Scientist: The target is an O-methyltransferase from Bacteroidota: MSTLSDVIEKFCLVNSSPSGDVLKAVYRDTWVNVMYPQMVTNELQGRLLSMISMLVKPQRILETGTFTGYGTICLSAGLSADGRITTIEKNAELETRIRRNIELAGLTEKTELLLGDAKEILQQNFSEKILSFDIIYIDADKENYPAYLNLCWPLLKPGGVLMADNVFWGGKMLEENPKPTKETVGVRLFLTDAAALPWQSRTIIPVGDGLFFGIKSIND

The starting nanobody, numbered sequentially along its chain, is: QVQLVESGGALVQPGGSLRLSCAASGRTSGIGTMRWYRQAPGKEREWVAYINVATGDTLYEDSVKGRFTISRDDARNTVYLQMNSLKPEDTAVYYCAALVVSLTSLETYWGQGTQVTVSS

Backbone model:
């Protein structure tokens, strides 16, 4: 669910730089050929992710939740010449499609696709990646957002950017429910944990389904 | 580095009240949040209540909202859980937890737990 009215969002998109042929092709392919296509990154949010990437000029990006690779391509817009993006996807059935989309974007040599459960992969394979990432984007299963924050925070460089998608969770975060879903509880706990971390600045941007955006402190 | 000691667990009748305490000691300056969890026999540990140390903001699991109140005594580094209108389903071991944060770490420290039994 988008927090902006369709009129406002369309006005914003018409006044945005075009996403380009590759992103348009990936977006259409997802809507035509993939189950649950609404999981694809919101188009306006994608343009924001690309601009953030261009400002940061990252060497290392970590993404949890690849889906069809639309967000991956957006995040890669500002990658430095030697830069790489690591993206993690649980659904192995998407591998061929992700690799095809990454190749279409010219990112084959810059992308590491890891297939499996993001929590397990981050626990097992990233112990030597402390303070290594310039951008971290959390977009995997919502019930595990607190675990992803716990595992990703040490990996983020001082001054680095951490973002998390879906922090409105279709508006459920704004409602009182005596029996909330695991996803609602997970996002709620993520936000409470994040509020205790040493950010230079943090906010929620009302684009798509709500985007958490934080810049890690450089100094204590 | 941070030690947490819970106290106040007891046997109470349905509808009764109980106040749990959690005293933090050691390197407490990095504590960002204090929390209560509970674990009933055969079930997973679940979050109950949260307090942000810096802001005082609180949050509750929806089934305890309006019945439980988390609070903090900054001078004693102690967090409390006031539990009113207790029900048999509140029976559990209650654990205090502290989230200790820095630029390079986010670590949770746990207490040993205190038993709460609500018996009809």
């Amino acid at each position: 669910m988008s927090t902006l009215s369709d009129v406002i969002e369309k006005f914003c998109l018409v006044n945005s730089s075009p996403s380009g042929d590759v992103l348009k092709a990936v977006y259409r392919d997802t809507w035509v050929n993939v189950m649950y296509p609404q999981m694809v990154t919101n188009e306006l949010q994608g343009r924001l992710l690309s601009m953030i990437s261009m400002l940061v000029k990252p060497q290392r990006i970590l993404e949890t939740g690849t889906f069809t690779g639309y967000g991956t391509i957006c995040l890669s817009a500002g990658l430095s010449a030697d830069g790489r993006i690591t993206t993690i996807e649980k659904n192995a059935e998407l591998e061929t499609r992700i690799r095809r989309n990454i190749e279409l974007a010219g990112l084959t040599e810059k992308t590491e696709l890891l297939l499996g459960d993001a929590k397990e992969i981050l626990q097992q394979n990233f112990s030597e990646k402390i303070l290594s990432f310039d951008i971290i984007y959390i977009d995997a299963d919502k019930e595990n957002y607190p675990a992803y924050l716990n595992l990703c925070w040490p990996l983020l460089k001082p001054g680095g950017v951490l973002m998390a998608d879906n922090v409105f969770w279709g508006g459920k975060m704004l409602e009182e429910n005596p029996k909330p879903t695991k996803e609602t509880v997970g996002v709620r706990l993520f936000l409470t944990d994040a509020a205790a971390l040493p950010w230079q600045s943090r906010t929620i941007i009302p684009v798509g389904d709500g985007l958490f955006f934080g810049i890690k402190s450089i100094n204590d | 580095q941070v030690q947490l000691v819970e106290s106040g667990g007891a046997l109470v009748q349905p509808g009764g009240s109980l106040r749990l305490s959690c005293a933090a000691s050691g390197r407490t300056s990095g504590i960002g949040t204090m929390r209560w969890y509970r674990q009933a026999p055969g079930k997973e540990r679940e979050w109950v209540a949260y307090i942000n140390v810096a802001t005082g903001d609180t949050l509750y699991e929806d089934s305890v909202k309006g019945r439980f109140t988390i609070s903090r005594d900054d001078a004693r580094n102690t967090v409390y859980l006031q539990m009113n209108s207790l029900k048999p389903e509140d029976t559990a071991v209650y654990y205090c937890a502290a989230l200790v944060v820095s630029l390079t770490s986010l670590e949770t420290y746990w207490g040993q737990g205190t038993q709460v039994t609500v018996s009809s």

All structures and binding outcomes here are computed predictions, not measurements.

Is it true that L99N would leave binding unaffected?

Colleague: No, predicted binding drops sharply. Leu99, in the binder's CDR3 loop, rests against target Asp193, and with asparagine there is no reliable pose for the complex. The leucine's nonpolar bulk probably helps seat the loop. The starting design remains our template, the best design so far.

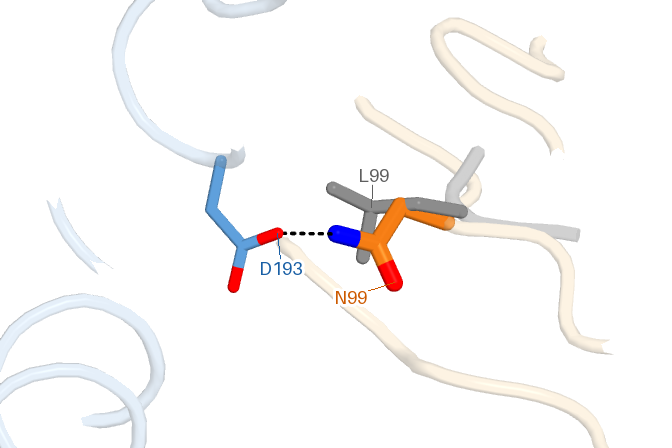
L99N beside target Asp193, with the old side chain gray, the new one orange and the target blue. In every panel, a dashed line is a polar contact in that particular model; the text goes by what most predictions agree on, which may be fewer bonds.

Scientist: Suppose I say V101F would impair recognition of the target. True?

Colleague: True, predicted recognition suffers. Val101 in CDR3 contacts target Leu197, and phenylalanine also reaches Ala196 and Pro198. Binder Thr104 gains target Ile130, but binder Leu103 loses Pro198, and binder Leu106 loses its backbone hydrogen bond to target Asn150. The ring may displace the rest of the loop.

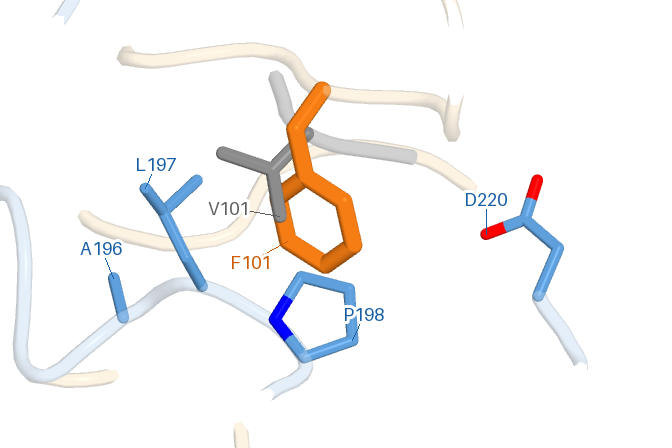
V101F with target Ala196, Leu197, Pro198 and Asp220.

Scientist: Does L106D strengthen the binder's hold?

Colleague: No, modelled binding gets far weaker. Besides that hydrogen bond, Leu106 in CDR3 lies against target Leu149, Asn150 and Leu197. The aspartate variant cannot be placed with confidence, plausibly because burying a charge beside two leucines is costly.

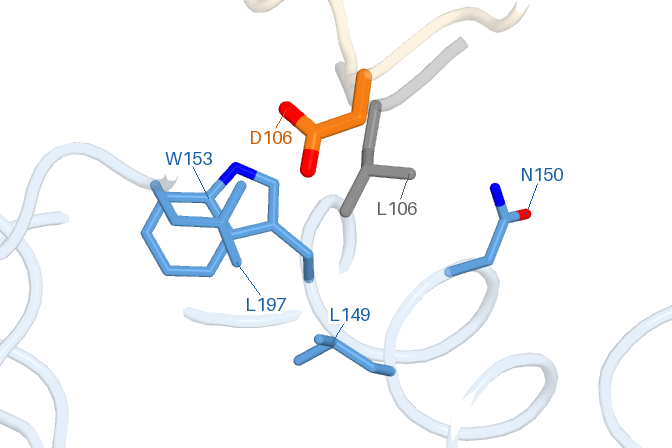
L106D laid onto the template's pose, with target Leu149, Asn150, Trp153 and Leu197.

Scientist: Would the G32R variant bind less well than the template?

Colleague: Yes, less well, by prediction. Gly32 in CDR1 only grazes target Ala196, whereas arginine hydrogen-bonds to its backbone. CDR3 shifts, however: Val101 and Thr104 gain target Pro198 and Ile130, while binder Leu103 loses target Pro198 and Ser217, and binder Leu106 loses its hydrogen bond. Those losses seem to outweigh the gains.

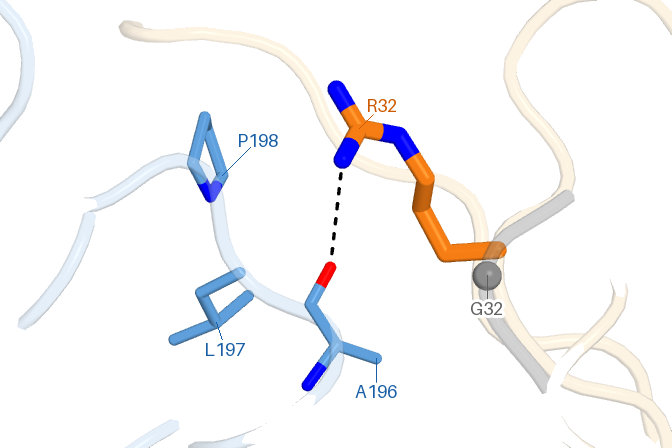
G32R with target Ala196, Leu197 and Pro198.

Scientist: If the template acquires L59D, which way would binding move?

Colleague: Downward, the prediction says. Leu59 in CDR2 leans on target Arg188, and aspartate makes a salt bridge there instead. But binder Tyr50 and Asp62 lose their hydrogen bonds to the backbones of target Thr192 and Asn177. An attractive charge pair may not repay what it disturbs nearby.

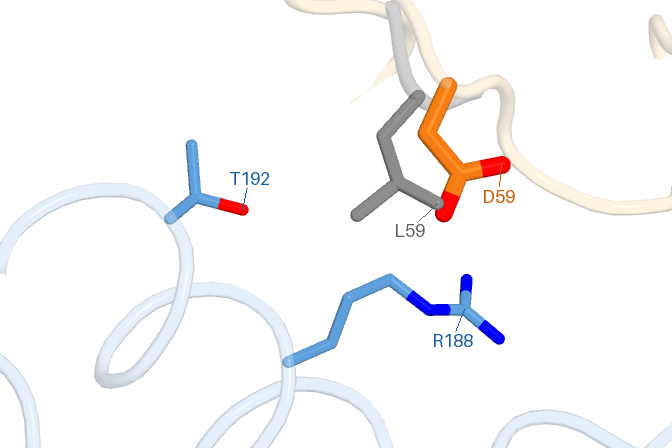
L59D with target Arg188 and Thr192.

Scientist: Weaker or stronger: the binder with T104D?

Colleague: Weaker, as computed. Either residue at this CDR3 position touches target Leu131, though a carboxylate is presumably the poorer partner for leucine. In the binder's framework, Asp62 also lets go of target Asn177, and binder Lys65 loses its salt bridge to target Glu176.

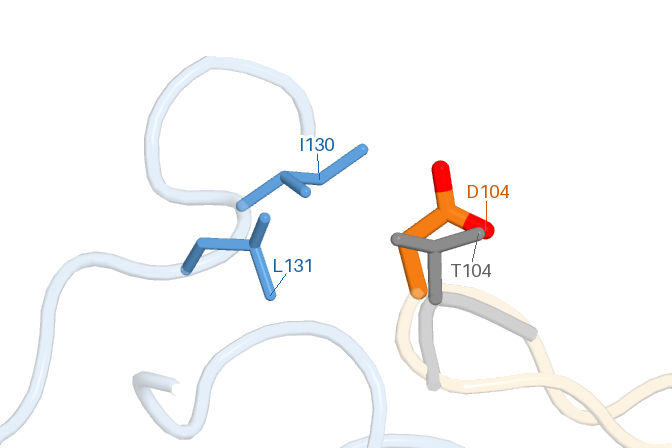
T104D with target Ile130 and Leu131.

Scientist: Is it true that N52D would make no difference to binding?

Colleague: No, binding is expected to drop. Asn52 in CDR2 brushes target Ala195 and Ala196, and aspartate brushes only Ala195. Binder Val101 gains Ala196 and binder Leu103 gains a backbone hydrogen bond to target Trp153. The likely cost lies in CDR2, where Tyr50 loses its hydrogen bond and Leu59 leaves target Arg188.

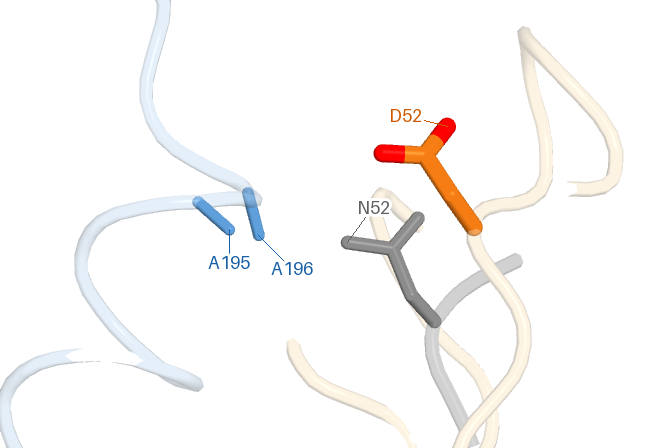
N52D with target Ala195 and Ala196.

Scientist: Y50Q would impair recognition. True?

Colleague: True, modelled recognition is impaired. Tyr50 in CDR2 lies against target Thr192 and hydrogen-bonds to its backbone. Glutamine keeps the contact without the bond, perhaps lacking the ring's reach and rigidity. Target Pro198 also passes from binder Leu103 to Val101.

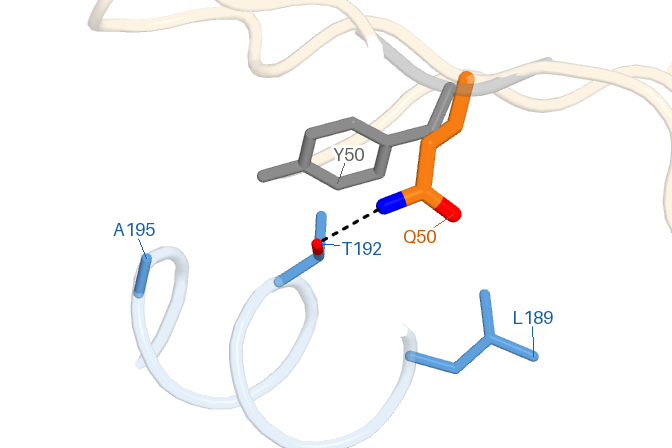
Y50Q with target Leu189, Thr192 and Ala195.

Scientist: Does L106A strengthen the grip on the target?

Colleague: Yes, it strengthens predicted binding. Alanine gives up leucine's contacts with target Leu149 and Leu197 and the backbone hydrogen bond to Asn150, but still touches Asn150 and now meets target Trp153. A small nonpolar group may let CDR3 settle more comfortably. This variant becomes the template.

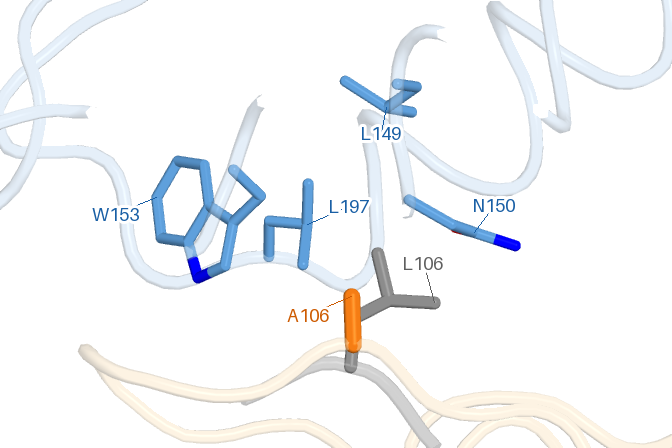
L106A with target Leu149, Asn150, Trp153 and Leu197.

Scientist: Would the N52I variant bind less well than this template?

Colleague: Yes, far less well in the prediction. Of asparagine's faint contacts, isoleucine keeps only target Ala195. Binder Tyr50 again loses its hydrogen bond, and binder Leu103 loses target Pro198. Asparagine may matter more for shaping CDR2 than for touching the target.

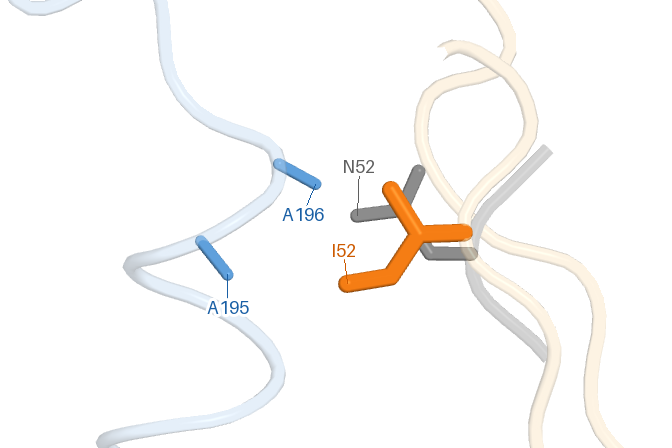
N52I with target Ala195 and Ala196.

Scientist: Were the template to acquire S102D, where would binding go?

Colleague: Downward, as modelled. Ser102 in CDR3 makes a backbone hydrogen bond to target Trp153, and so does aspartate, so the contacts don't explain the decline.

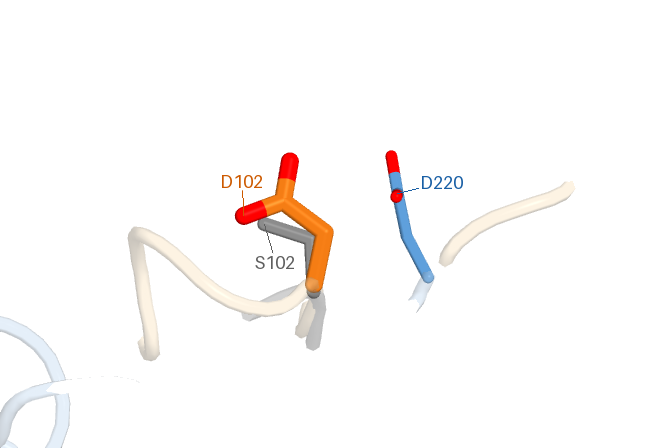
S102D with target Asp220.

Scientist: Weaker or stronger with A106H?

Colleague: Much weaker, by prediction. Binder Ala106 fits against target Asn150 and Trp153, while histidine yields no trustworthy arrangement of the complex. A rigid, polar ring probably suits this largely nonpolar spot poorly.

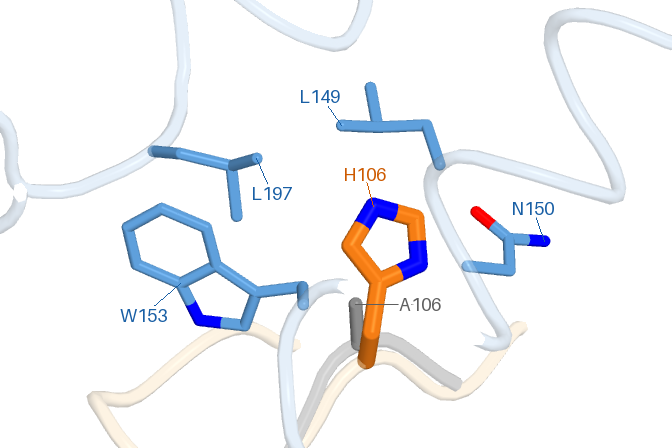
A106H with target Leu149, Asn150, Trp153 and Leu197.

Scientist: Is it true that G32A would leave binding unchanged?

Colleague: No, computed binding falls. Glycine and alanine both just skim target Ala196, so the contacts offer no reason. Since arginine also does worse here, CDR1 may need glycine's small size or backbone freedom.

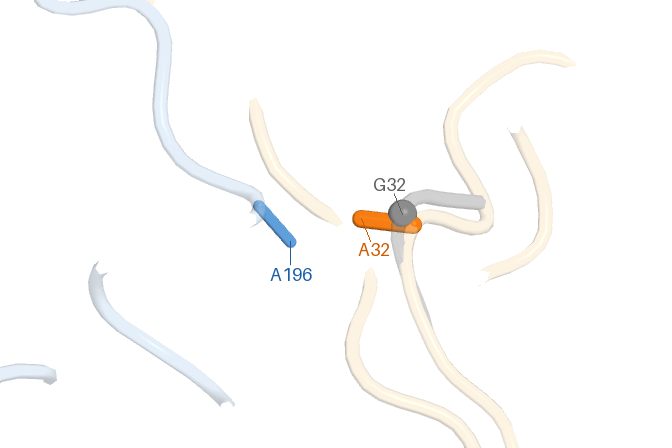
G32A with target Ala196.

Scientist: A106M would impair recognition. Is that true?

Colleague: Not true; predicted recognition stays about steady. Methionine keeps target Asn150 and Trp153 and recovers Leu149, Leu197 and the backbone hydrogen bond, while binder Glu44 loses a salt bridge to target Lys182. A flexible nonpolar chain seems tolerated, but the extra contacts bring no net gain. The template keeps alanine.

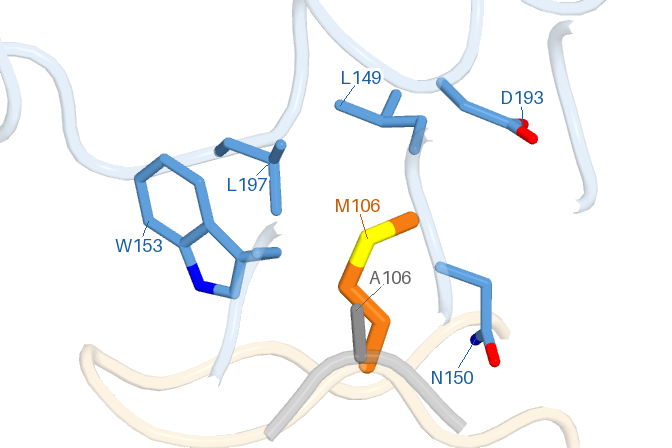
A106M with target Leu149, Asn150, Trp153, Asp193 and Leu197.

Scientist: Does N52K tighten the binder's hold?

Colleague: No, binding is predicted to weaken. Lysine meets target Ala195 more fully than asparagine does, but brings its positive charge near target Arg202. As with aspartate and isoleucine here, binder Tyr50 loses its hydrogen bond to target Thr192, which suggests a shared cause.

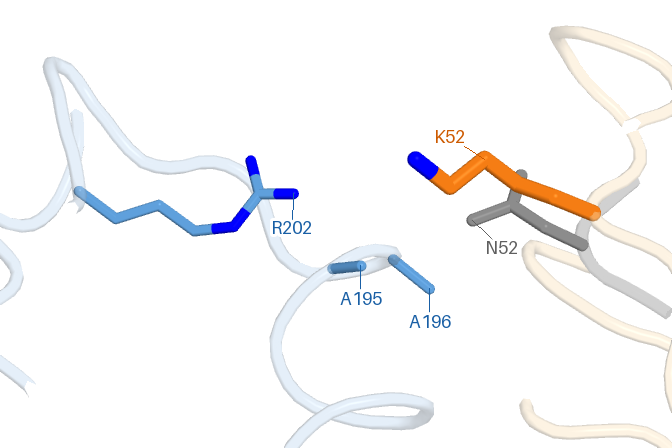
N52K with target Ala195, Ala196 and Arg202.

Scientist: Would the R35K variant bind less well than the template?

Colleague: No, it is predicted to bind better. In the template, Arg35 of CDR1 touches target Leu189 and forms a salt bridge with Asp193. Lysine does both too, so the contacts leave the gain unexplained, although its slimmer tip may fit more easily. R35K joins L106A in the template.

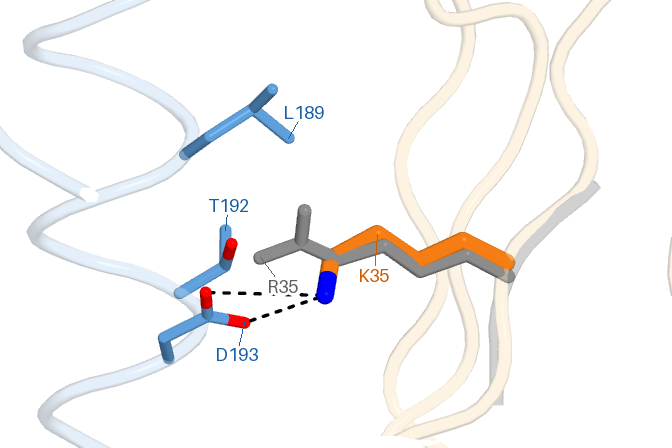
R35K with target Leu189, Thr192 and Asp193.

Scientist: If that template takes on S102Q, which way would binding move?

Colleague: The expected direction is downward. Glutamine preserves the backbone hydrogen bond to target Trp153, but neighbouring binder Leu103 loses target Asn219. With aspartate also worse, this CDR3 position may prefer a small side chain.

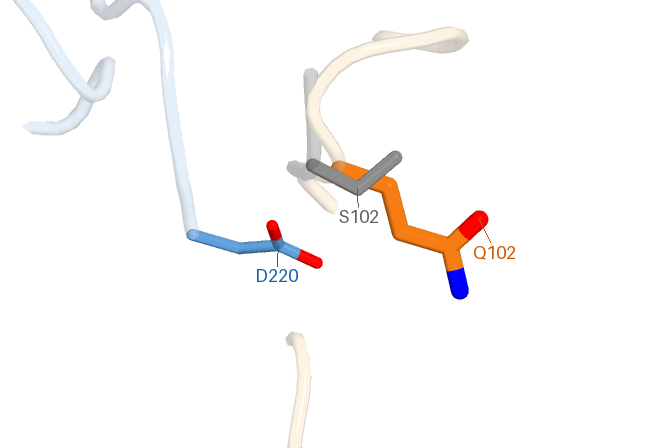
S102Q with target Asp220.

Scientist: Weaker or stronger: the binder with L103M?

Colleague: Stronger, as predicted. Methionine in CDR3 keeps leucine's contacts with target Pro198, Lys216, Ser217 and Asp220, including the backbone hydrogen bond to Lys216. It trades target Asn219 for Pro158, and binder Thr104 gains target Ile130. The longer, unbranched chain probably reaches nonpolar surface that leucine misses. L103M is carried forward.

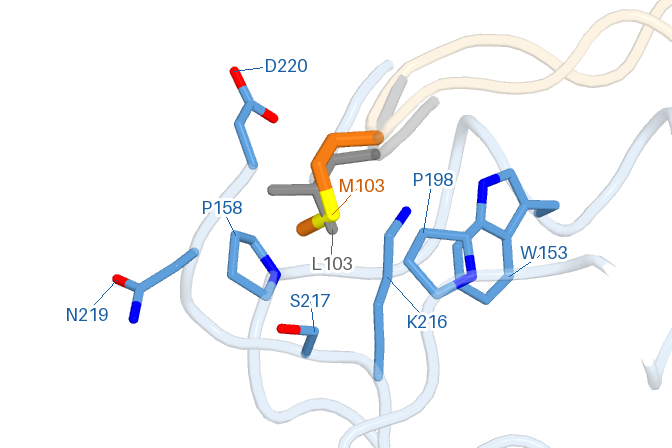
L103M with target Trp153, Pro158, Pro198, Lys216, Ser217, Asn219 and Asp220.

Scientist: Which design is best overall?

Colleague: The one combining R35K, L103M and L106A. It is predicted to bind far better than the start, with a confidently modelled interface: QVQLVESGGALVQPGGSLRLSCAASGRTSGIGTMKWYRQAPGKEREWVAYINVATGDTLYEDSVKGRFTISRDDARNTVYLQMNSLKPEDTAVYYCAALVVSMTSAETYWGQGTQVTVSS

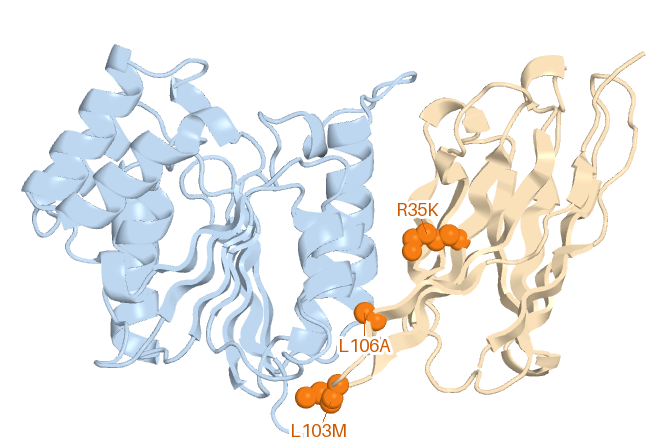
The whole final complex, target pale blue and binder pale orange, with the R35K, L103M and L106A side chains as orange spheres.

Scientist: What does this target want from a binder?

Colleague: The predictions favor a largely nonpolar CDR3 with carefully sized side chains. Binder Leu99 rests on target Asp193, binder Val101 on target Leu197, and binder Thr104 on target Ile130 and Leu131. A flexible methionine at binder position 103 reaches target Pro158 and Pro198, while a small serine at 102 bonds through the backbone to target Trp153. Binder position 106 does best with alanine or methionine.

Beyond that loop, they favor lysine at binder position 35 opposite target Asp193, and tyrosine at 50 bonded to the backbone of target Thr192, apparently supported by binder Asn52. The framework contributes too: binder Trp47 covers target Val185 and Leu189, binder Asp62 bonds to target Asn177, and binder Glu44 and Lys65 pair with target Lys182 and Glu176.

On the binder, they disfavor aspartate at 52, 59, 102, 104 and 106, asparagine at 99, phenylalanine at 101, histidine at 106, and larger residues at 32 or 102. Added contacts alone do not assure better predicted binding, especially when existing hydrogen bonds are lost in exchange.